Biochemist: The target is a guanylate kinase-like domain-containing protein from Candidatus Giovannonibacteria.

Target sequence: MALIVLSGPSGVGKNTIINEVLKKIPEIKSSRSLTTRKARPNDVPRKYTHVDKKEFQEHIKNGDLLEWAEYNDNLYGTLKPDLNENSLFEIEVKGAAQIKALYPEAHLLLILPPGNTIEEKINVLRERLQKRAVDENETIEKRLAEAKEEISQGTQQSEKIFINDNLDMAIAEIVESIQSLLQKEGARRK

Starting binder: SIMKELIRLIESWGYTNLEAVDDPEVKYVTAVSPKGNTVRFKPGQPNYTLPMAELFLKRFEEEQ

Here is the predicted structure of the unmutated complex.
């Protein structure tokens, strides 16, 4: 079974791409983080599975979590991949590196904006974040500073890099690459 | 040690009121964020790493 880890800087369009990948490849299961915090109307879709404390404690007891912590009397945890299924992890590049260290068979994929230099890529991300948010420039610049590290580390560690310049083409390329990995992993098990 | 490095990491994010317990049976660090939110990390978990602790700090920043 294939373990796919997908990273990309804020503003690259990762959530849209992941949603389309999951629609087009129904045999892949998305892996999510768990929290006991109650869901809110404005939560980012797909970020957390919201459970009560009893259910979270069962996950701890069963050893289902890679790691967990507390924040304001709520529990937050990262589910282990189910190695009996094809899994898609969405996680930042530092987390992707840790998944790869724990699961050497993991496939690290990276989505980047177009541009020949880091500064060109950052400018593309700035424009996209500004169009999406009418919000504060300080928040956008904080995300862009984080994006520089995501691009640098992601490029060094990722097995394959995809450029999201045209969304439909990026989705098609990513879907094709993932389907190829699923076939390779299926053949190795047979 | 991972406990000392975890404390430095949490402090570098501006957290205060750090309390650490480093017993063979119980290991944790608690702290308070600049906005007054509390965290508790348990570095005694299997395969605990500083990069994963930093990911929780980033996620908790988003929760504030």

Every structure and binding outcome discussed here is computed, not measured.

Consider Lys42Tyr in the binder. Does it raise, lower, or preserve predicted binding?

Structural biologist: It raises it, so this mutant becomes the incumbent. The lysine, in a loop, rests against target Trp68. Tyrosine keeps that contact and also touches and hydrogen-bonds to target Glu70, although binder Arg40 loses its salt bridge to that glutamate. A broad ring may suit this patch better than a flexible chain.

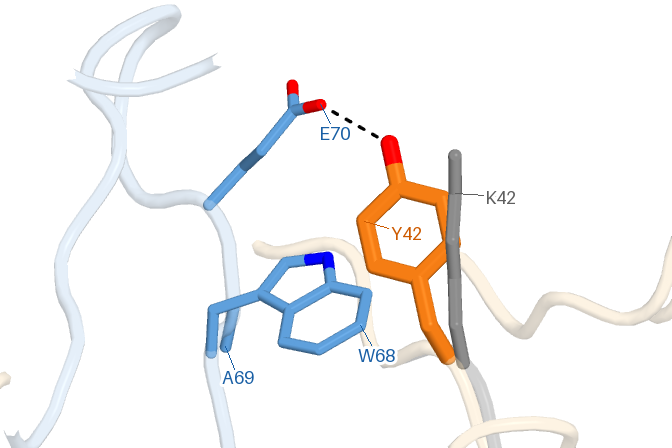
Lys42Tyr, with the old side chain in gray, the new in orange, and target Trp68, Ala69 and Glu70 in blue. Each close-up shows one of several predicted models, with close polar atoms joined by dashes; the text counts only contacts that most of the models share.

Biochemist: What consequence does Phe60Tyr have for binding?

Structural biologist: Predicted binding becomes far weaker. Phe60, in the binder's second helix, nestles among target Ala69, Glu70, Tyr71 and Tyr76. Tyrosine keeps only Tyr71, and binder Glu63 loses its hydrogen bond to target Tyr76. The site may have no room for the hydroxyl.

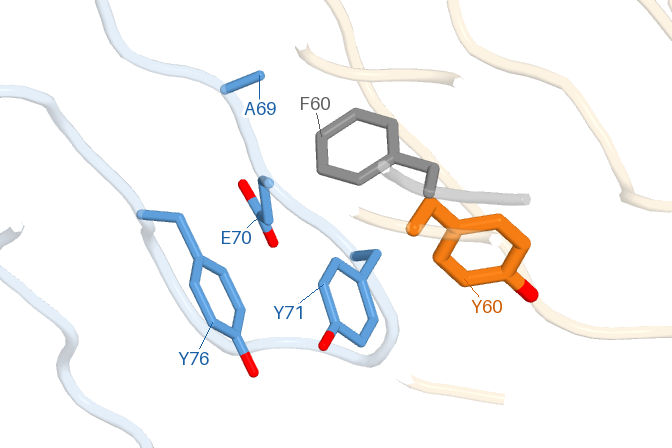
Phe60Tyr beside target Ala69, Glu70, Tyr71 and Tyr76.

Biochemist: Is the Arg59Phe mutant a worse binder than the incumbent?

Structural biologist: Yes, it is predicted to bind far worse. This second-helix arginine hydrogen-bonds to target Ser33 and Thr78 and pairs with target Glu92. Phenylalanine's side chain can do neither, but the mutant cannot be placed reliably, so its contacts are unknown.

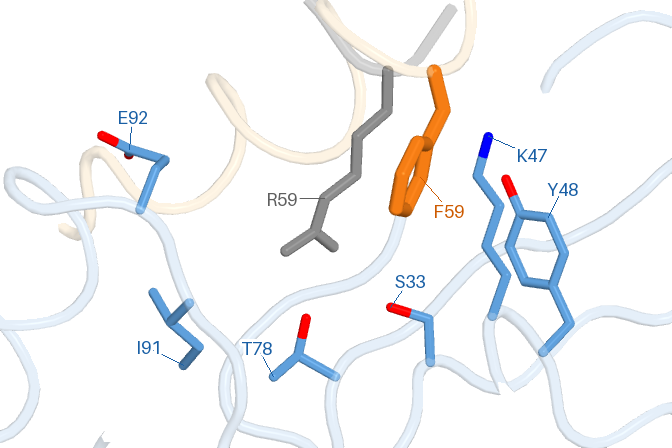
Arg59Phe with target residues including Ser33, Thr78 and Glu92.

Biochemist: Is Gln64Arg tolerated without loss of affinity?

Structural biologist: Yes, predicted affinity is about unchanged, and the incumbent stays. The binder's terminal glutamine only grazes target Tyr71. The arginine hydrogen-bonds to target Arg40, but through its backbone, suggesting that the side chain matters little.

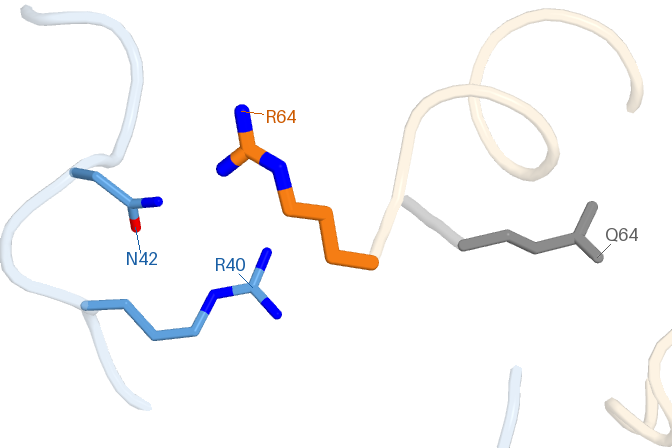
Gln64Arg near target Arg40 and Asn42, with the old binder overlaid on the new pose.

Biochemist: Before I put Phe60Leu on the order sheet, does it hurt binding?

Structural biologist: Yes, predicted binding suffers. Leucine still reaches target Tyr71 but gives up Ala69, Glu70 and Tyr76. Being hydrophobic seems insufficient here without the flat ring.

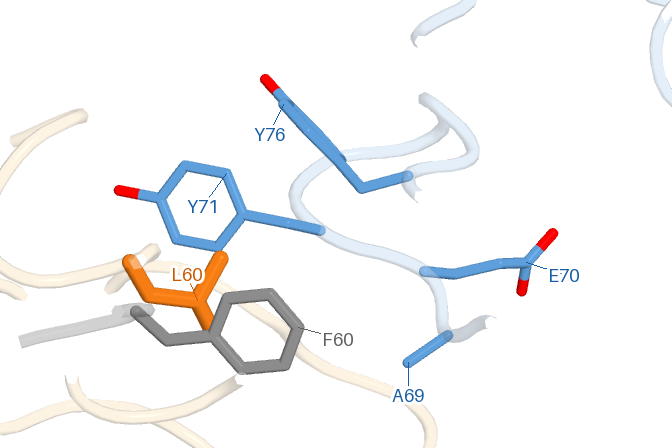
Phe60Leu beside target Ala69, Glu70, Tyr71 and Tyr76.

Biochemist: Consider Tyr42Phe. Does binding rise, fall, or hold?

Structural biologist: It is predicted to hold, so Tyr42 stays. Phenylalanine lies against target Trp68 and Ala69 and loses the hydrogen bond to target Glu70, while binder Arg40 regains its salt bridge there. The ring probably matters more than the hydroxyl.

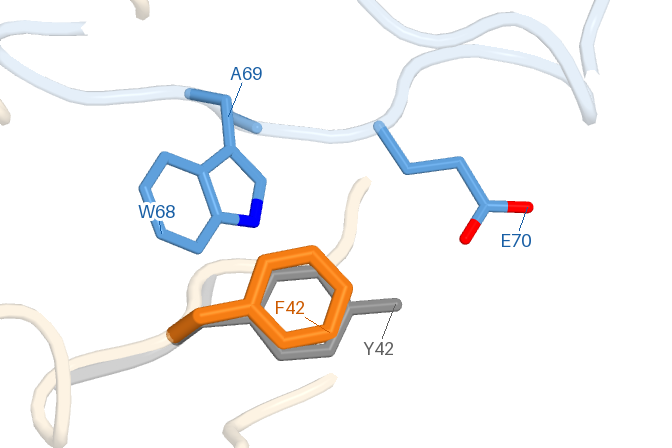
Tyr42Phe beside target Trp68, Ala69 and Glu70.

Biochemist: What does Arg59Gln do to binding?

Structural biologist: Very little in the prediction, so Arg59 remains. Glutamine trades the links to target Ser33, Thr78 and Glu92 for a hydrogen bond to target Tyr48, while binder Lys58 takes over pairing with Glu92. Given the phenylalanine result, this position seems to need polarity more than charge.

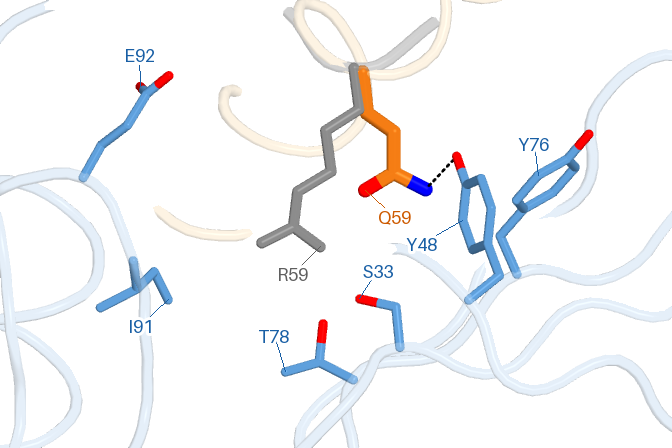
Arg59Gln with target residues including Ser33, Tyr48, Thr78 and Glu92.

Biochemist: Does Val39Pro leave the binder worse than the incumbent?

Structural biologist: Yes, far worse by prediction. Val39, in the third strand, only brushes target Glu70 and Tyr71, but its neighbors Thr38 and Arg40 pair backbone to backbone with target Asn72 and Glu70. Proline lacks an amide hydrogen and may distort that strand, though the mutant gives no trustworthy structure to check.

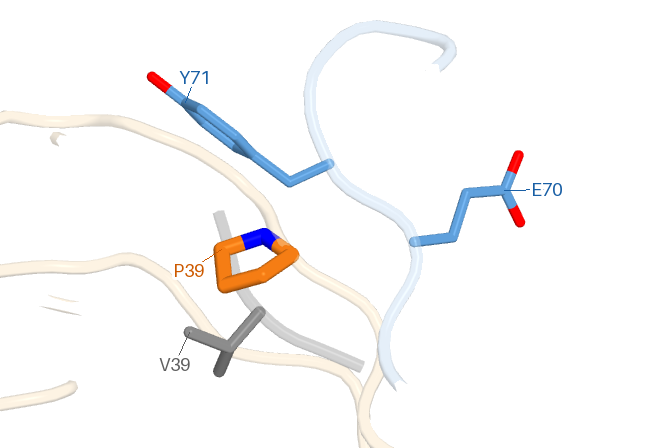
Val39Pro beside target Glu70 and Tyr71.

Biochemist: Can the binder take Thr49Val without losing affinity?

Structural biologist: No, predicted affinity drops sharply. This loop threonine hydrogen-bonds to target Gln98. Valine is similar in size but has no hydroxyl, and merely skims target Leu65 and Leu66. The binder shifts, and its Gln45 loses a hydrogen bond to the backbone of target Trp68. The hydroxyl probably anchors the loop.

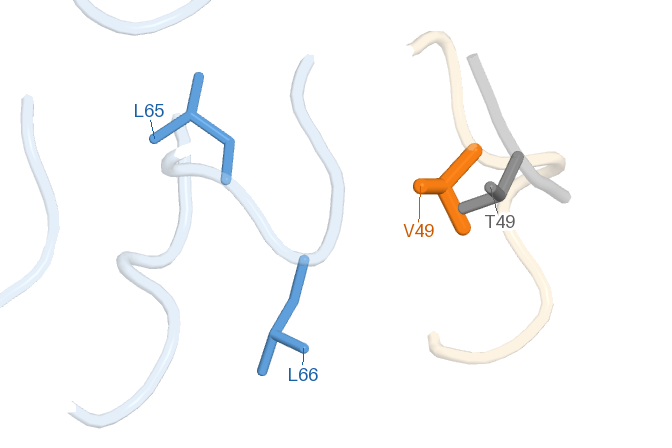
Thr49Val near target Leu65 and Leu66, with the old binder overlaid on the new pose.

Biochemist: Before I order Phe56Asp, tell me: does it hurt binding?

Structural biologist: No, it actually helps predicted binding, and it joins Tyr42 in the new incumbent. Phe56, in the second helix, touches target Glu67, Trp68, Ala69, Tyr76 and Gly77. Aspartate keeps only Ala69 and sits near the like-charged Glu67, so its own contacts do not explain the gain. Elsewhere, binder Lys58 and Arg59 form salt bridges with target Glu92 and Glu67 respectively, and binder Glu54 meets target Lys94. Removing bulk may let the helix settle into those interactions.

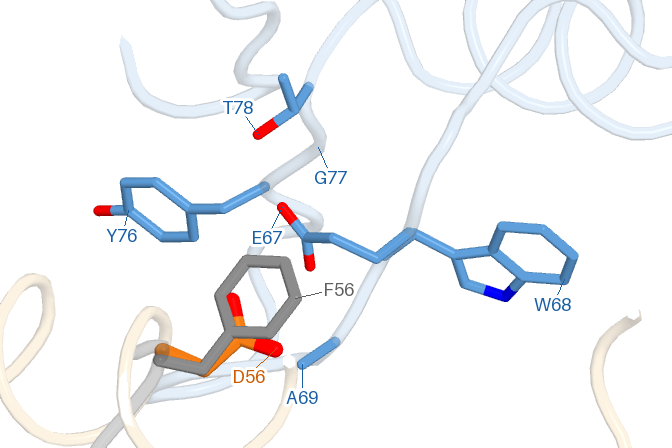
Phe56Asp with target residues including Glu67, Trp68, Ala69 and Tyr76.

Biochemist: Now consider Asp56Trp. Does it raise, lower, or preserve binding?

Structural biologist: It lowers predicted binding. Tryptophan keeps target Ala69, adds target Tyr48, Tyr76 and Gly77, and hydrogen-bonds to target Glu67. However, binder Arg59 loses its bridge to Glu67, and binder Glu54 leaves target Lys94. Bulk here seems to gain contacts at its neighbors' expense.

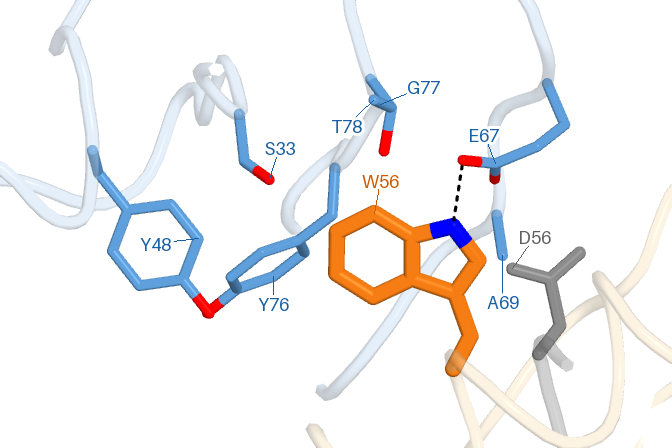
Asp56Trp with target residues including Tyr48, Glu67, Ala69 and Tyr76.

Biochemist: What consequence does Met52Phe have?

Structural biologist: Modelled binding becomes much weaker. This second-helix methionine leans on target Glu67. Phenylalanine also reaches target Thr78 and Ile91, but the binder moves. Its loop gains backbone bonds to target Leu66 and Trp68, while its Asn37 and Thr38 lose hydrogen bonds to target Asn72. The rigid ring may pry that end of the strand away.

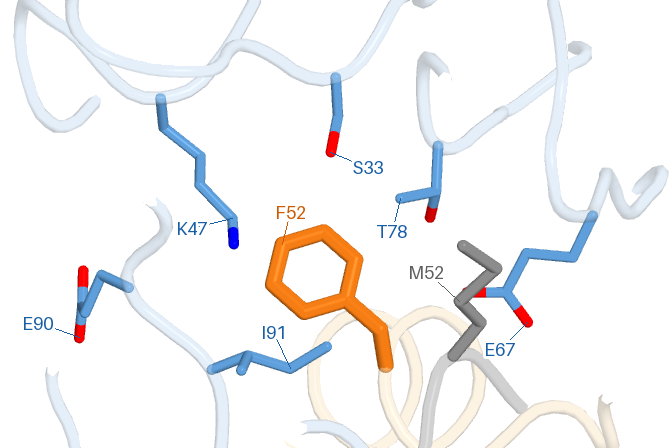
Met52Phe near target Glu67, Thr78 and Ile91, with the old binder overlaid on the new pose.

Biochemist: Does the Met52Arg mutant bind worse than the incumbent?

Structural biologist: Yes, it is expected to bind worse. Arginine retains target Glu67, touches target Gln98 and hydrogen-bonds to the backbone of target Leu66, but binder Pro51 loses contact with Gln98. Methionine may simply fit better than either larger replacement.

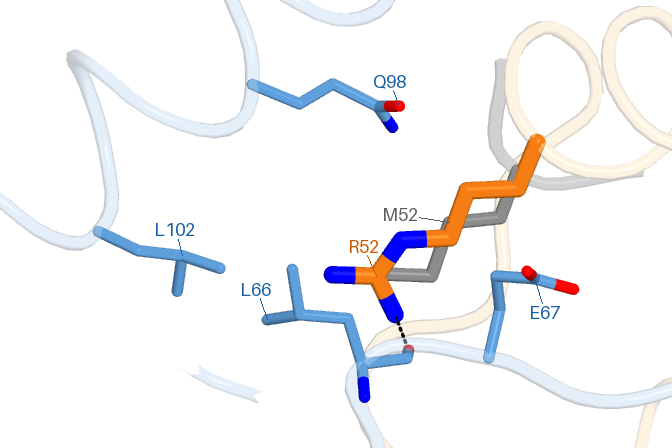
Met52Arg beside target Leu66, Glu67, Gln98 and Leu102.

Biochemist: Is Pro34Lys tolerated without loss of affinity?

Structural biologist: Yes, computed affinity is about the same, and the incumbent stands. Neither residue at this loop position makes a lasting contact with the target.

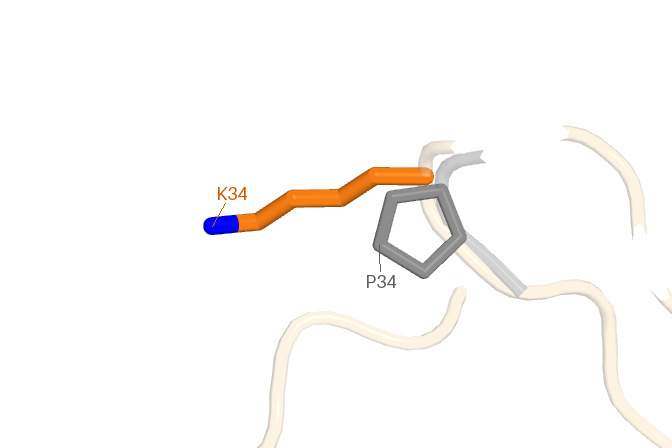
Pro34Lys, with no target residue near enough to draw.

Biochemist: Before Arg40Lys goes on the order sheet, does it hurt binding?

Structural biologist: No, it is predicted to be essentially neutral, so the binder keeps Arg40. Both residues lie against target Glu70 and make the same backbone hydrogen bond to it, which presumably matters most in this strand. Binder Lys58 switches from target Glu92 to Glu150.

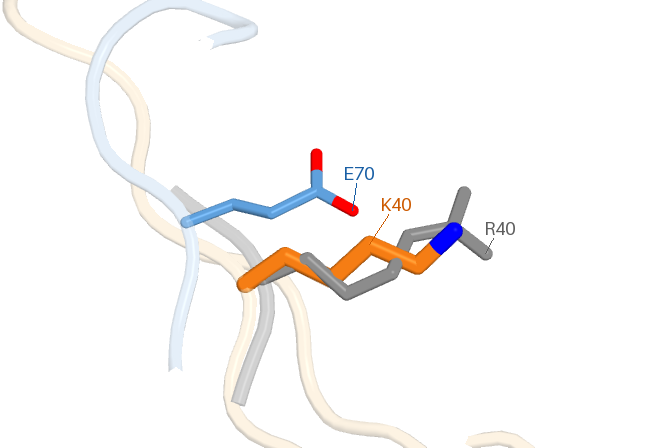
Binder Arg40Lys beside target Glu70.

Biochemist: Consider Phe60Ile. Does it strengthen, weaken, or preserve binding?

Structural biologist: It greatly weakens predicted binding. Of phenylalanine's partners, isoleucine retains only target Tyr71, and binder Arg40 and Tyr42 stop packing against target Glu70. Branching next to the backbone suits helices less well, which may be why it costs more than leucine does.

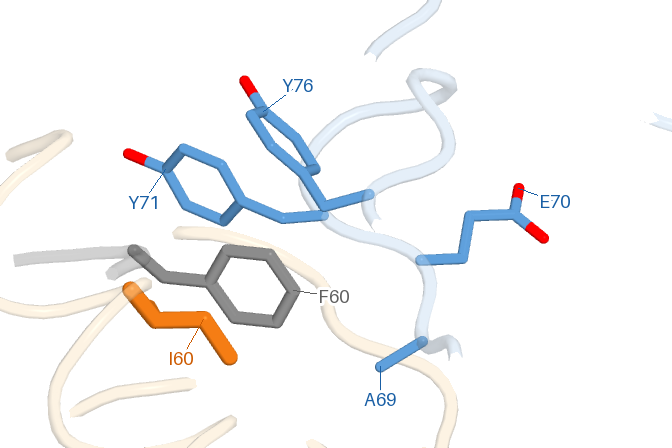
Phe60Ile beside target Ala69, Glu70, Tyr71 and Tyr76.

Biochemist: Which design comes out best overall?

Structural biologist: The one carrying Lys42Tyr and Phe56Asp. It is predicted to bind far better than the starting binder, and its interface is modelled with confidence.

Final binder: SIMKELIRLIESWGYTNLEAVDDPEVKYVTAVSPKGNTVRFYPGQPNYTLPMAELDLKRFEEEQ

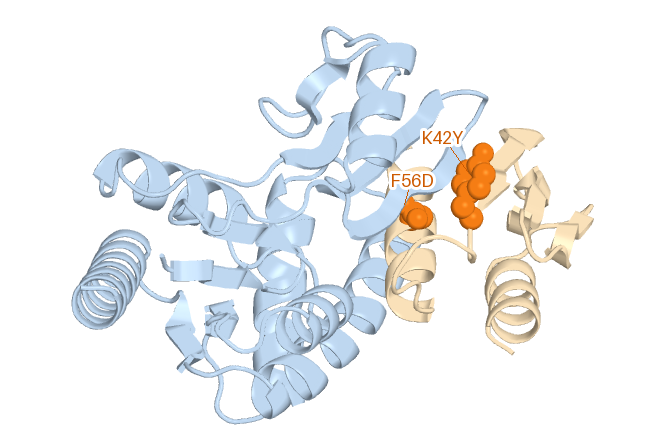
The final complex, with the target pale blue, the binder pale orange, and side chains that differ from the start as orange spheres.

Biochemist: So what does this target want from a binder?

Structural biologist: The predictions favor a strand whose positions 38 and 40 pair with the backbone of target Asn72 and Glu70. In the following loop, they favor an aromatic ring at 42 against target Trp68, and threonine at 49 bonding to target Gln98.

Along the binder's second helix, they favor methionine at 52, the small aspartate at 56, a polar residue at 59, and phenylalanine at 60 against target Ala69, Tyr71 and Tyr76. Salt bridges surround these, including binder Glu63 with target Arg37 and Arg40, though no mutation isolates that contribution. Binder positions 34, 40 and 64 accept the substitutions tried.

The predictions argue against proline at 39, valine at 49, larger residues at 52, aromatic rings at 56 or 59, and even close substitutes for Phe60. Extra contacts at one position are a poor trade when they appear to unseat the rest of the interface.